Designing an antibody against a YbjQ family protein

The surface this antibody covers is mostly helical, mixing small alanines with charged and aromatic side chains, and it extends onto a neighboring strand. It belongs to a YbjQ family protein from a Tissierellia bacterium, of which this sequence may be a single domain. All structures and binding outcomes here come from computation, and none has been measured.

Target sequence: MYLTKNPYDPKTHKSLGVIVETVIISSSFRADFDVFLKSFTQNTLREYEKMLEEAYPEVVARARAKAHYLGAEGIFNVSVGFETMYPGVVLIHFSGDAVGSL

Starting antibody variable domains: VH: QVQLQESGPGLVKPSETLSLTCTVSGGSMRIAGLLFGWIRQPPGKGLEWIGSILTIGTTNYNPSLKSRVTISVDTSKNQFSLKMNSMTAADTAVYYCARILSTTVQLRPPVILQFLEYWGQGTLVTVSS VL: QSALTQPPSVSGAPGQRVAISCTGSSALIGDRNAVHWYQQLPRTAPKLLIYGRSYRVSGVPDRFSGSQSGTSASLVITGLQPEDEADYFCQSFDQSLGAIVFGTGTKVTVL

Folding the sequences together gives this model.
Amino acid sequence: MYLTKNPYDPKTHKSLGVIVETVIISSSFRADFDVFLKSFTQNTLREYEKMLEEAYPEVVARARAKAHYLGAEGIFNVSVGFETMYPGVVLIHFSGDAVGSL
Amino acid sequence: QVQLQESGPGLVKPSETLSLTCTVSGGSMRIAGLLFGWIRQPPGKGLEWIGSILTIGTTNYNPSLKSRVTISVDTSKNQFSLKMNSMTAADTAVYYCARILSTTVQLRPPVILQFLEYWGQGTLVTVSS
Amino acid sequence: QSALTQPPSVSGAPGQRVAISCTGSSALIGDRNAVHWYQQLPRTAPKLLIYGRSYRVSGVPDRFSGSQSGTSASLVITGLQPEDEADYFCQSFDQSLGAIVFGTGTKVTVL
């Protein structure tokens, strides 16, 4: 399954549907807000990097399974991001267009 | 990479309770929406889904086994467990734990995809009187 | 009671084509379902072979192909090899029960 941030050419390809996937992941550490902020600026960045490394493959695997079921050749206009919901709780989102040939 | 390992006793007496644990490595138990399952296979026979659990604790069970099965999760230990009451000789099987990819394709009506992406090696449980 | 039926066995010589059918009710195989396939080599755990009707998992040879039409799905092995001798299971999801349902299994024998 081909993934790209690039748009597709509507003269040769068509959208088979929009793909949206979300994953919520939580850190094992929970402290009061002040302690969390101090940890966040030092070692918690490494913790968040590990969390994203674990979660990103899951969100991509779900997106690929959807795209494949729709008969897509690839997913175009891909956007991946994350947002903090609470200290130590992150939402990761994937969006894109499942795309096939005309 | 995600790995799953079953542990528990290989021998259970009739009418007693089976207790199995699956240890998950590769750091994925922190994801709230992950799905894990238990599957069994009697010797020389086919695969039977026992039940599934989300990391948030929501369970779903095979209706034919539901009355005697409990699945639980302990995210702090990266483990999920199976308890099966009232074991009989018919319950002799290899028991597998697995991670299930679950996603919903937003068609009308929606299509739910669930398939077993990663499997443990399996553990033989013999029920012997 | 939901069931997916497969032939108990199929056989072929090396290089030949074999096909494994998987049939069920419209609740298990239809427009709302995708059949997945697993290979189980002797004395090992099953492994995912094909999902989403026809998608080969990375590392699965091109000689394996899946399809689905009506209330039936099929796994085809072309150019059969000795290492393909295994049990093969189809699997679907019953949305009304929230249940994973496996097929009865097919033993592939290489002659």
């Amino acid at each position: 399954m081909y993934l790209t941030k690039n748009p597709y050419d509507p003269k040769t390809h068509k959208s088979l549907g929009v793909i949206v996937e979300t994953v919520i992941i939580s850190s094992s550490f929970r402290a009061d807000f002040d302690v969390f902020l101090k940890s966040f600026t030092q070692n918690t960045l490494r913790e968040y990097e590990k969390m994203l490394e674990e979660a990103y493959p899951e969100v991509v695997a779900r997106a690929r399974a959807k795209a494949h079921y729709l008969g897509a050749e690839g997913i175009f206009n891909v956007s991946v991001g994350f947002e903090t919901m609470y200290p130590g709780v992150v939402l990761i989102h994937f969006s894109g267009d499942a795309v096939g040939s005309l | 990479q995600v790995q799953l390992q079953e542990s528990g006793p290989g021998l259970v007496k009739p009418s007693e309770t089976l207790s199995l644990t699956c240890t998950v490595s590769g750091g994925s138990m922190r994801i709230a929406g992950l799905l894990f399952g238990w599957i069994r296979q009697p010797p020389g026979k086919g695969l039977e889904w026992i039940g599934s659990i989300l990391t948030i604790g929501t369970t779903n069970y095979n209706p034919s086994l539901k009355s005697r099965v409990t699945i639980s999760v302990d995210t702090s230990k990266n483990q999920f467990s199976l308890k099966m009451n009232s074991m009989t000789a018919a319950d002799t099987a290899v028991y597998y734990c697995a991670r299930i990819l679950s996603t919903t394709v937003q068609l009308r009506p929606p299509v739910i995809l669930q398939f077993l992406e990663y499997w443990g090696q399996g553990t033989l449980v013999t029920v012997s009187s | 009671q939901s069931a997916l039926t497969q032939p108990p066995s199929v056989s072929g010589a090396p290089g030949q084509r074999v096909a494994i059918s998987c049939t069920g009710s419209s609740a298990l195989i239809g427009d709302r379902n995708a059949v997945h396939w697993y290979q189980q080599l002797p004395r090992t755990a099953p492994k995912l072979l094909i999902y989403g009707r026809s998608y080969r998992v990375s590392g699965v040879p091109d000689r394996f192909s899946g399809s689905q039409s009506g209330t039936s799905a099929s796994l085809v092995i072309t150019g059969l090899q000795p290492e393909d001798e295994a049990d093969y299971f189809c699997q679907s999801f019953d949305q009304s029960l929230g249940a994973i349902v496996f097929g009865t299994g097919t033993k592939v024998t290489v002659l």

Numbering runs sequentially along each chain, and antibody residues are marked heavy or light. Each variant is compared with the baseline, the best design so far.

1. Problem: What happens when heavy Phe115, in CDR-H3, is changed to Ala? Solution: The variant is expected to be a weaker binder. The phenylalanine rests against target Ala65, and with alanine the complex cannot be modelled reliably. A methyl group probably cannot reach a partner as small as itself, so Phe115 stays.

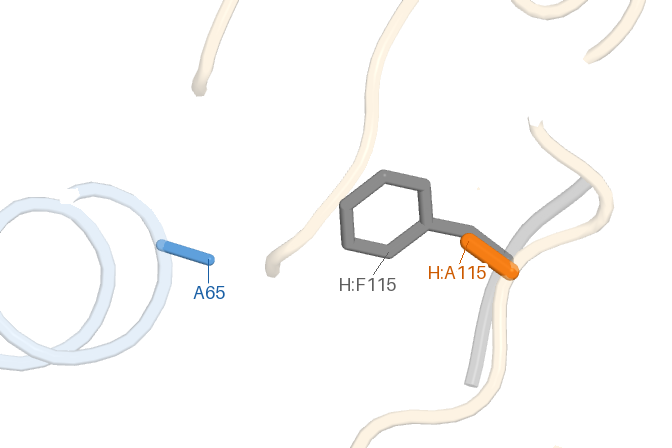
Heavy Phe115 to Ala beside target Ala65, with the old side chain gray, the new one orange and target residues blue. These views use one predicted model apiece and draw its polar contacts as dashes; only those that persist from model to model count as bonds in the text.

2. Problem: How does light Tyr55 to His, in CDR-L2, fare? Solution: Predicted binding is essentially unchanged. Tyrosine lies against target His68 and hydrogen bonds to it through the backbone; histidine also packs and hydrogen bonds there. Either polar ring seems adequate, and the baseline keeps tyrosine.

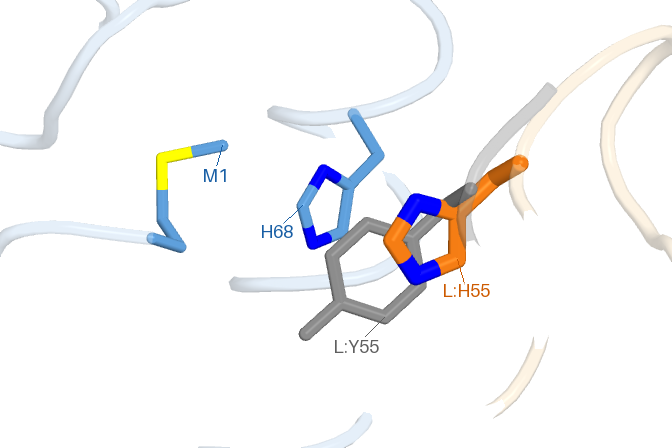
Light Tyr55 to His, with target Met1 and His68.

3. Problem: What is the effect of light Ser54 to Ile, also in CDR-L2? Solution: This substitution is computed to be unfavorable. Serine only grazes target His68, while isoleucine finds no lasting partner, and heavy Leu107 loses its contact with target Leu70. The added hydrophobic bulk apparently has nothing to lie against, and serine remains.

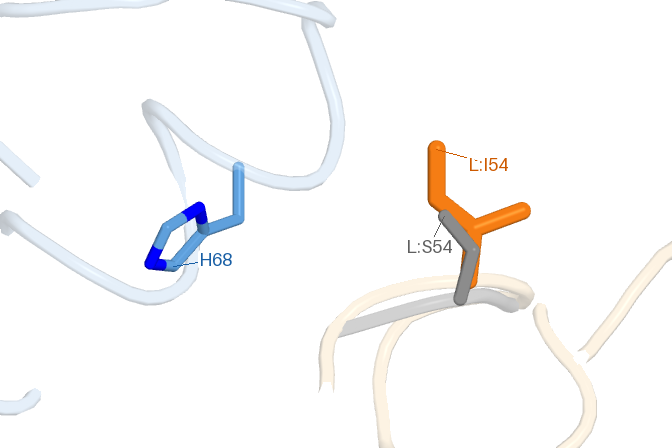
Light Ser54 to Ile, with target His68.

4. Problem: What follows from light Tyr51 to Phe, in the framework? Solution: The score is about level with the baseline. Both rings sit against target Ala65, suggesting that the hydroxyl contributes little. Tyrosine is retained.

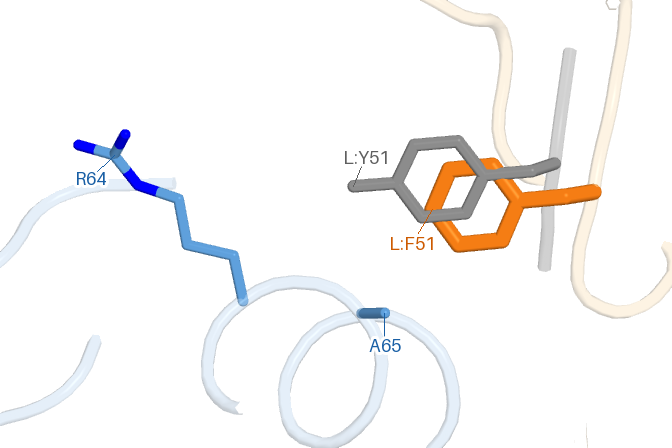
Light Tyr51 to Phe, with target Arg64 and Ala65.

5. Problem: How does the design respond to heavy Arg30 to Ser, in CDR-H1? Solution: It is predicted to bind better. Arginine packs against target Ile25 and Ser26 and forms salt bridges with target Glu47 and Glu54. Serine keeps only the backbone-to-backbone hydrogen bond with target Ser26. Elsewhere, heavy Thr75 now meets target Phe29, and light Gly52 and Ser54 hydrogen bond to target His68. In exchange, heavy Ile31 leaves target Ile25, heavy Leu107 leaves target Leu70, and light Arg53 loses its hydrogen bond to target Tyr69. The shorter side chain may let the antibody settle differently, and exposed salt bridges are often worth little because water competes for the charges. This variant becomes the baseline.

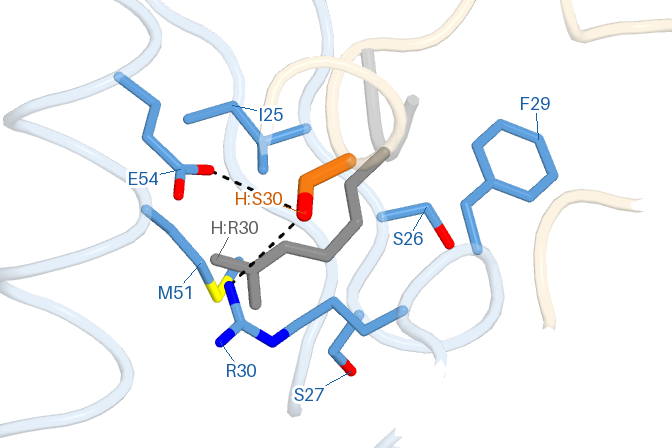
Heavy Arg30 to Ser, with target residues including Ile25, Ser26, Phe29 and Glu54.

6. Problem: What does heavy Leu113 to Arg do in CDR-H3? Solution: A much weaker binder is expected. Leucine covers target Ala65 and Tyr69, whereas the arginine variant has no dependable modelled position on the target. Burying a charge on this largely nonpolar patch is probably costly, so leucine stays.

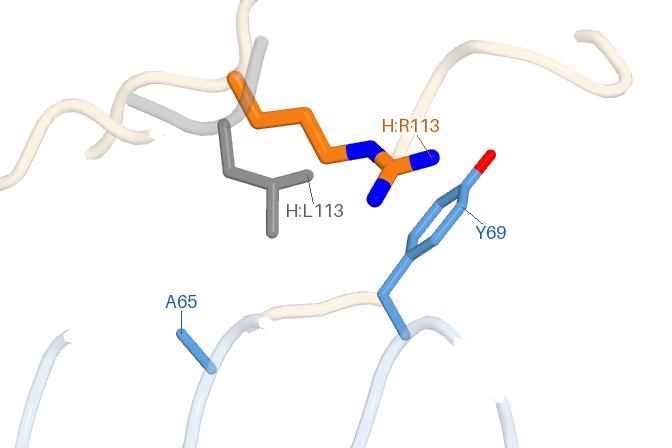
Heavy Leu113 to Arg, overlaid on the baseline pose, with target Ala65 and Tyr69.

7. Problem: Where does heavy Val111 to Asn, in the same loop, leave the design? Solution: It is inferior by the score. Like valine, asparagine packs against target Tyr69, and it adds a hydrogen bond to it. Heavy Ser28 gains contact with target Glu54, while light Tyr55 loses target Met1. The new bond may not repay the cost of taking an amide out of water. Valine is kept.

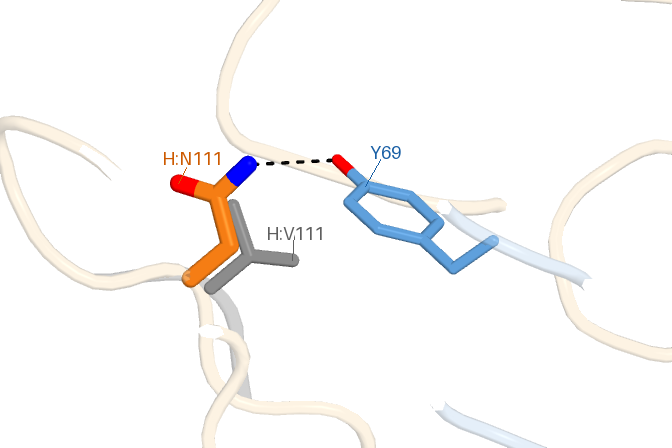
Heavy Val111 to Asn, with target Tyr69.

8. Problem: And what about heavy Val111 to Gly? Solution: The variant is predicted to bind far worse. No side chain remains to meet target Tyr69, and the docking becomes uncertain. Glycine may also loosen the loop. Together with asparagine, this suggests the position needs nonpolar bulk, and valine again stays.

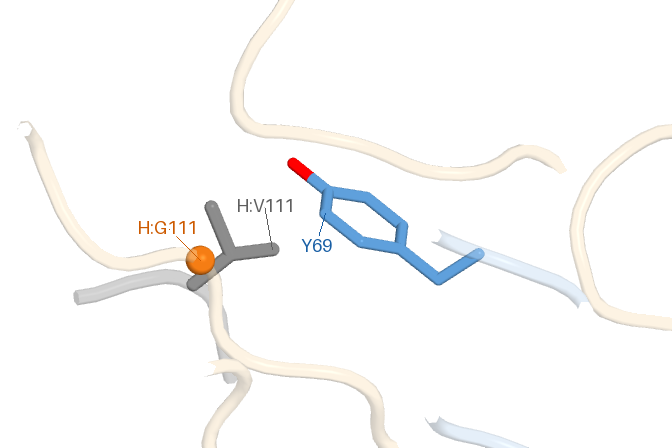
Heavy Val111 to Gly, with target Tyr69.

9. Problem: What comes of light Gly52 to Tyr, in CDR-L2? Solution: The substitution is computed to be highly unfavorable. The glycine backbone hydrogen bonds to target His68, and with tyrosine no convincing complex emerges. So close an approach probably leaves no room for a ring. Glycine remains.

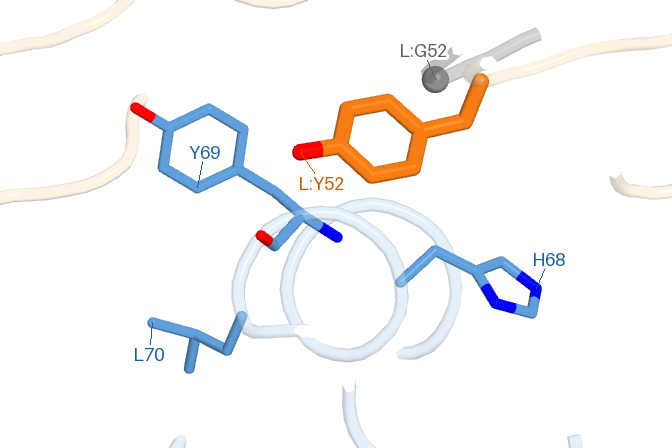
Light Gly52 to Tyr, with target His68, Tyr69 and Leu70.

10. Problem: How does heavy Ile31 to Ala, in CDR-H1, compare? Solution: It is far inferior by the score. Isoleucine touches both target Val23 on the strand and target Ala55 on the helix, while the alanine variant cannot be placed with confidence. Shortening the side chain likely empties a hydrophobic niche between them, so isoleucine is retained.

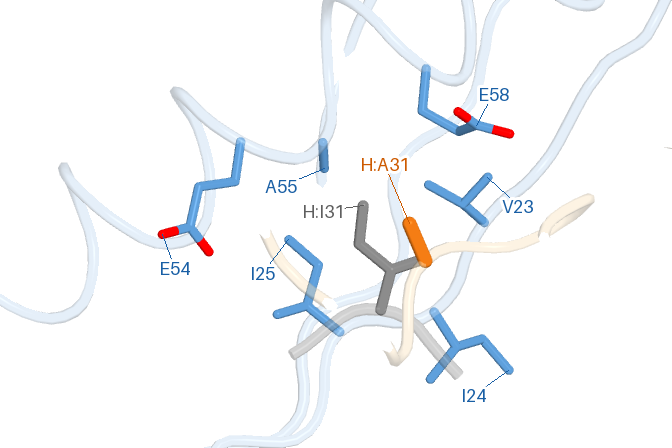
Heavy Ile31 to Ala, overlaid on the baseline pose, with target residues including Val23, Ile25 and Ala55.

11. Problem: What results from heavy Leu101 to Phe, in CDR-H3? Solution: The model predicts worse binding. Phenylalanine keeps leucine's contacts with target Ala61 and Arg62 and also reaches target Ala65. Heavy Leu107 regains target Leu70, and light Arg53 engages target Tyr69. However, heavy Phe115 loses target Ala65, and light Gly52 and Ser54 lose their hydrogen bonds to target His68. The larger ring seems to displace useful neighbors, and leucine stays.

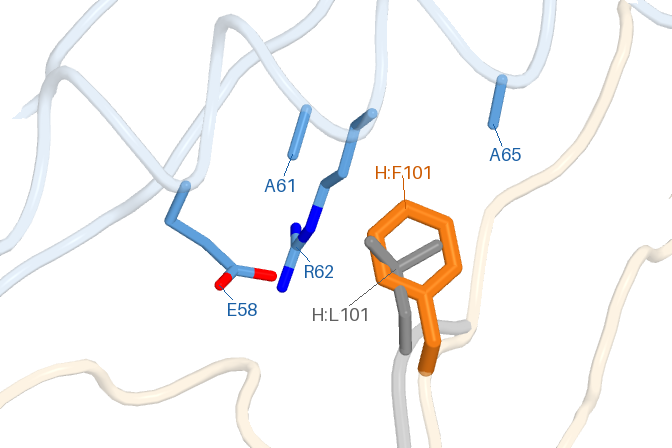
Heavy Leu101 to Phe, with target Glu58, Ala61, Arg62 and Ala65.

12. Problem: What is the outcome of heavy Thr103 to Gln, in CDR-H3? Solution: This variant is expected to be a far weaker binder. Threonine hydrogen bonds to target Glu21 and lies against target Arg62; glutamine yields no trustworthy arrangement. It can also hydrogen bond, so its greater length may be the difficulty. The baseline is unchanged.

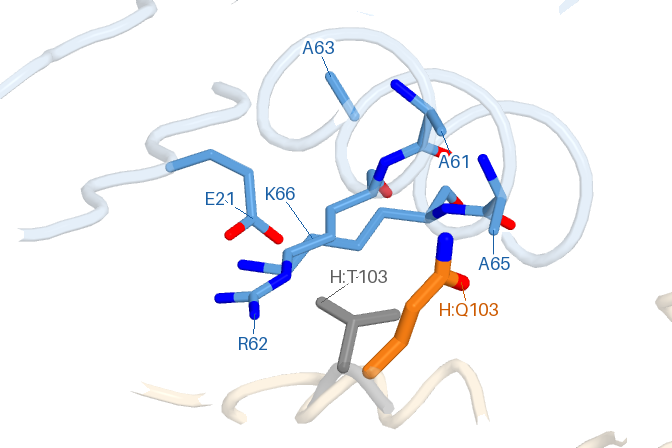
Heavy Thr103 to Gln, overlaid on the baseline pose, with target residues including Glu21, Arg62 and Lys66.

13. Problem: How does heavy Gly27 to Thr, in CDR-H1, turn out? Solution: It is computed to be unfavorable. Both residues merely brush target Glu54, so the local contact does not explain the result. Farther away, heavy Thr75 loses target Phe29, and heavy Arg99 comes near the like-charged target Arg62. Glycine may permit a loop shape that threonine resists, and it is kept.

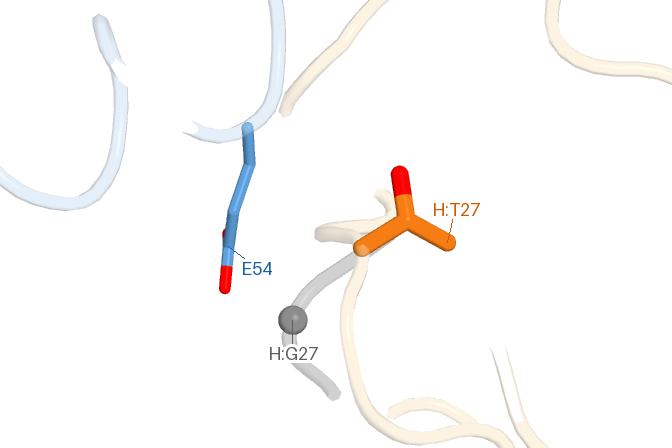
Heavy Gly27 to Thr, with target Glu54.

14. Problem: What happens with heavy Thr103 to Val? Solution: The variant is expected to be a stronger binder. Valine gives up the hydrogen bond to target Glu21 but packs against target Lys66 as well as Arg62. It has nearly threonine's shape, with a methyl replacing the hydroxyl, which plausibly suits the hydrocarbon stems of those charged side chains. Considering glutamine too, compact shape seems to matter more here than hydrogen bonding. The substitution is carried forward.

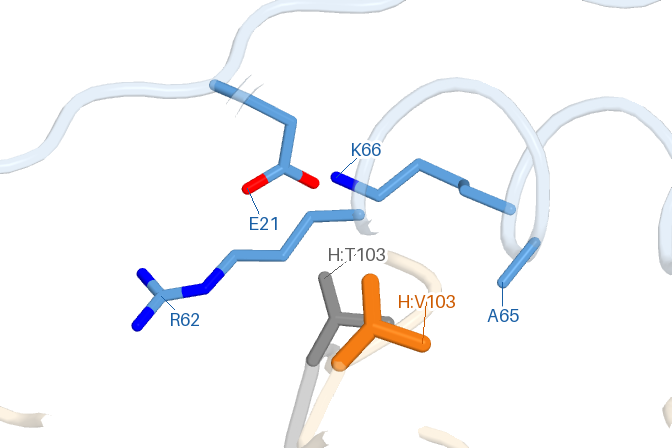
Heavy Thr103 to Val, with target Glu21, Arg62, Ala65 and Lys66.

The best design overall combines heavy Arg30 to Ser with heavy Thr103 to Val. It is predicted to bind far better than the starting antibody, although its modelled interface carries only moderate confidence.

Final sequences: VH: QVQLQESGPGLVKPSETLSLTCTVSGGSMSIAGLLFGWIRQPPGKGLEWIGSILTIGTTNYNPSLKSRVTISVDTSKNQFSLKMNSMTAADTAVYYCARILSVTVQLRPPVILQFLEYWGQGTLVTVSS VL: QSALTQPPSVSGAPGQRVAISCTGSSALIGDRNAVHWYQQLPRTAPKLLIYGRSYRVSGVPDRFSGSQSGTSASLVITGLQPEDEADYFCQSFDQSLGAIVFGTGTKVTVL

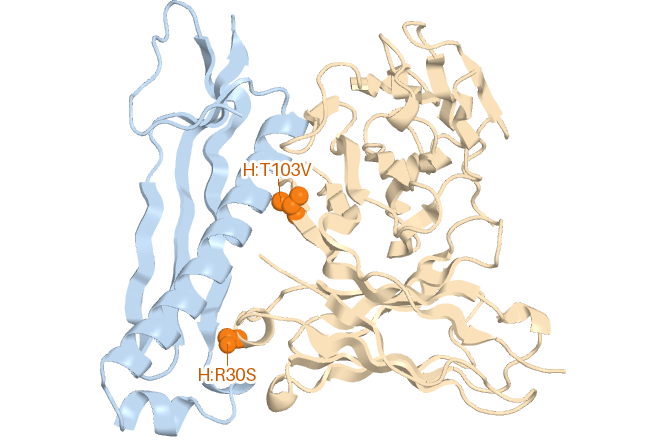
The whole final complex, with the target pale blue, the antibody pale orange and the side chains that differ from the start as orange spheres.

Against this target, the predictions favor well-fitted nonpolar side chains along the helix: heavy Leu101 at target Ala61 and Arg62, heavy Val103 at target Arg62 and Lys66, heavy Phe115 at target Ala65, and heavy Val111 and Leu113 at target Tyr69. Heavy Ile31 supplies similar bulk between target Val23 and Ala55. Small residues are preferred at heavy 27 and 30 and at light 52 and 54, where the final model shows hydrogen bonds to target Glu54, Ser26 and His68. Light 51 and 55 each tolerate the similar ring tested.

The predictions argue against trimming the hydrophobic anchors, replacing those at target Tyr69 with polar or charged groups, and enlarging residues that already fit closely. On this surface they reward fit more consistently than an extra hydrogen bond or salt bridge.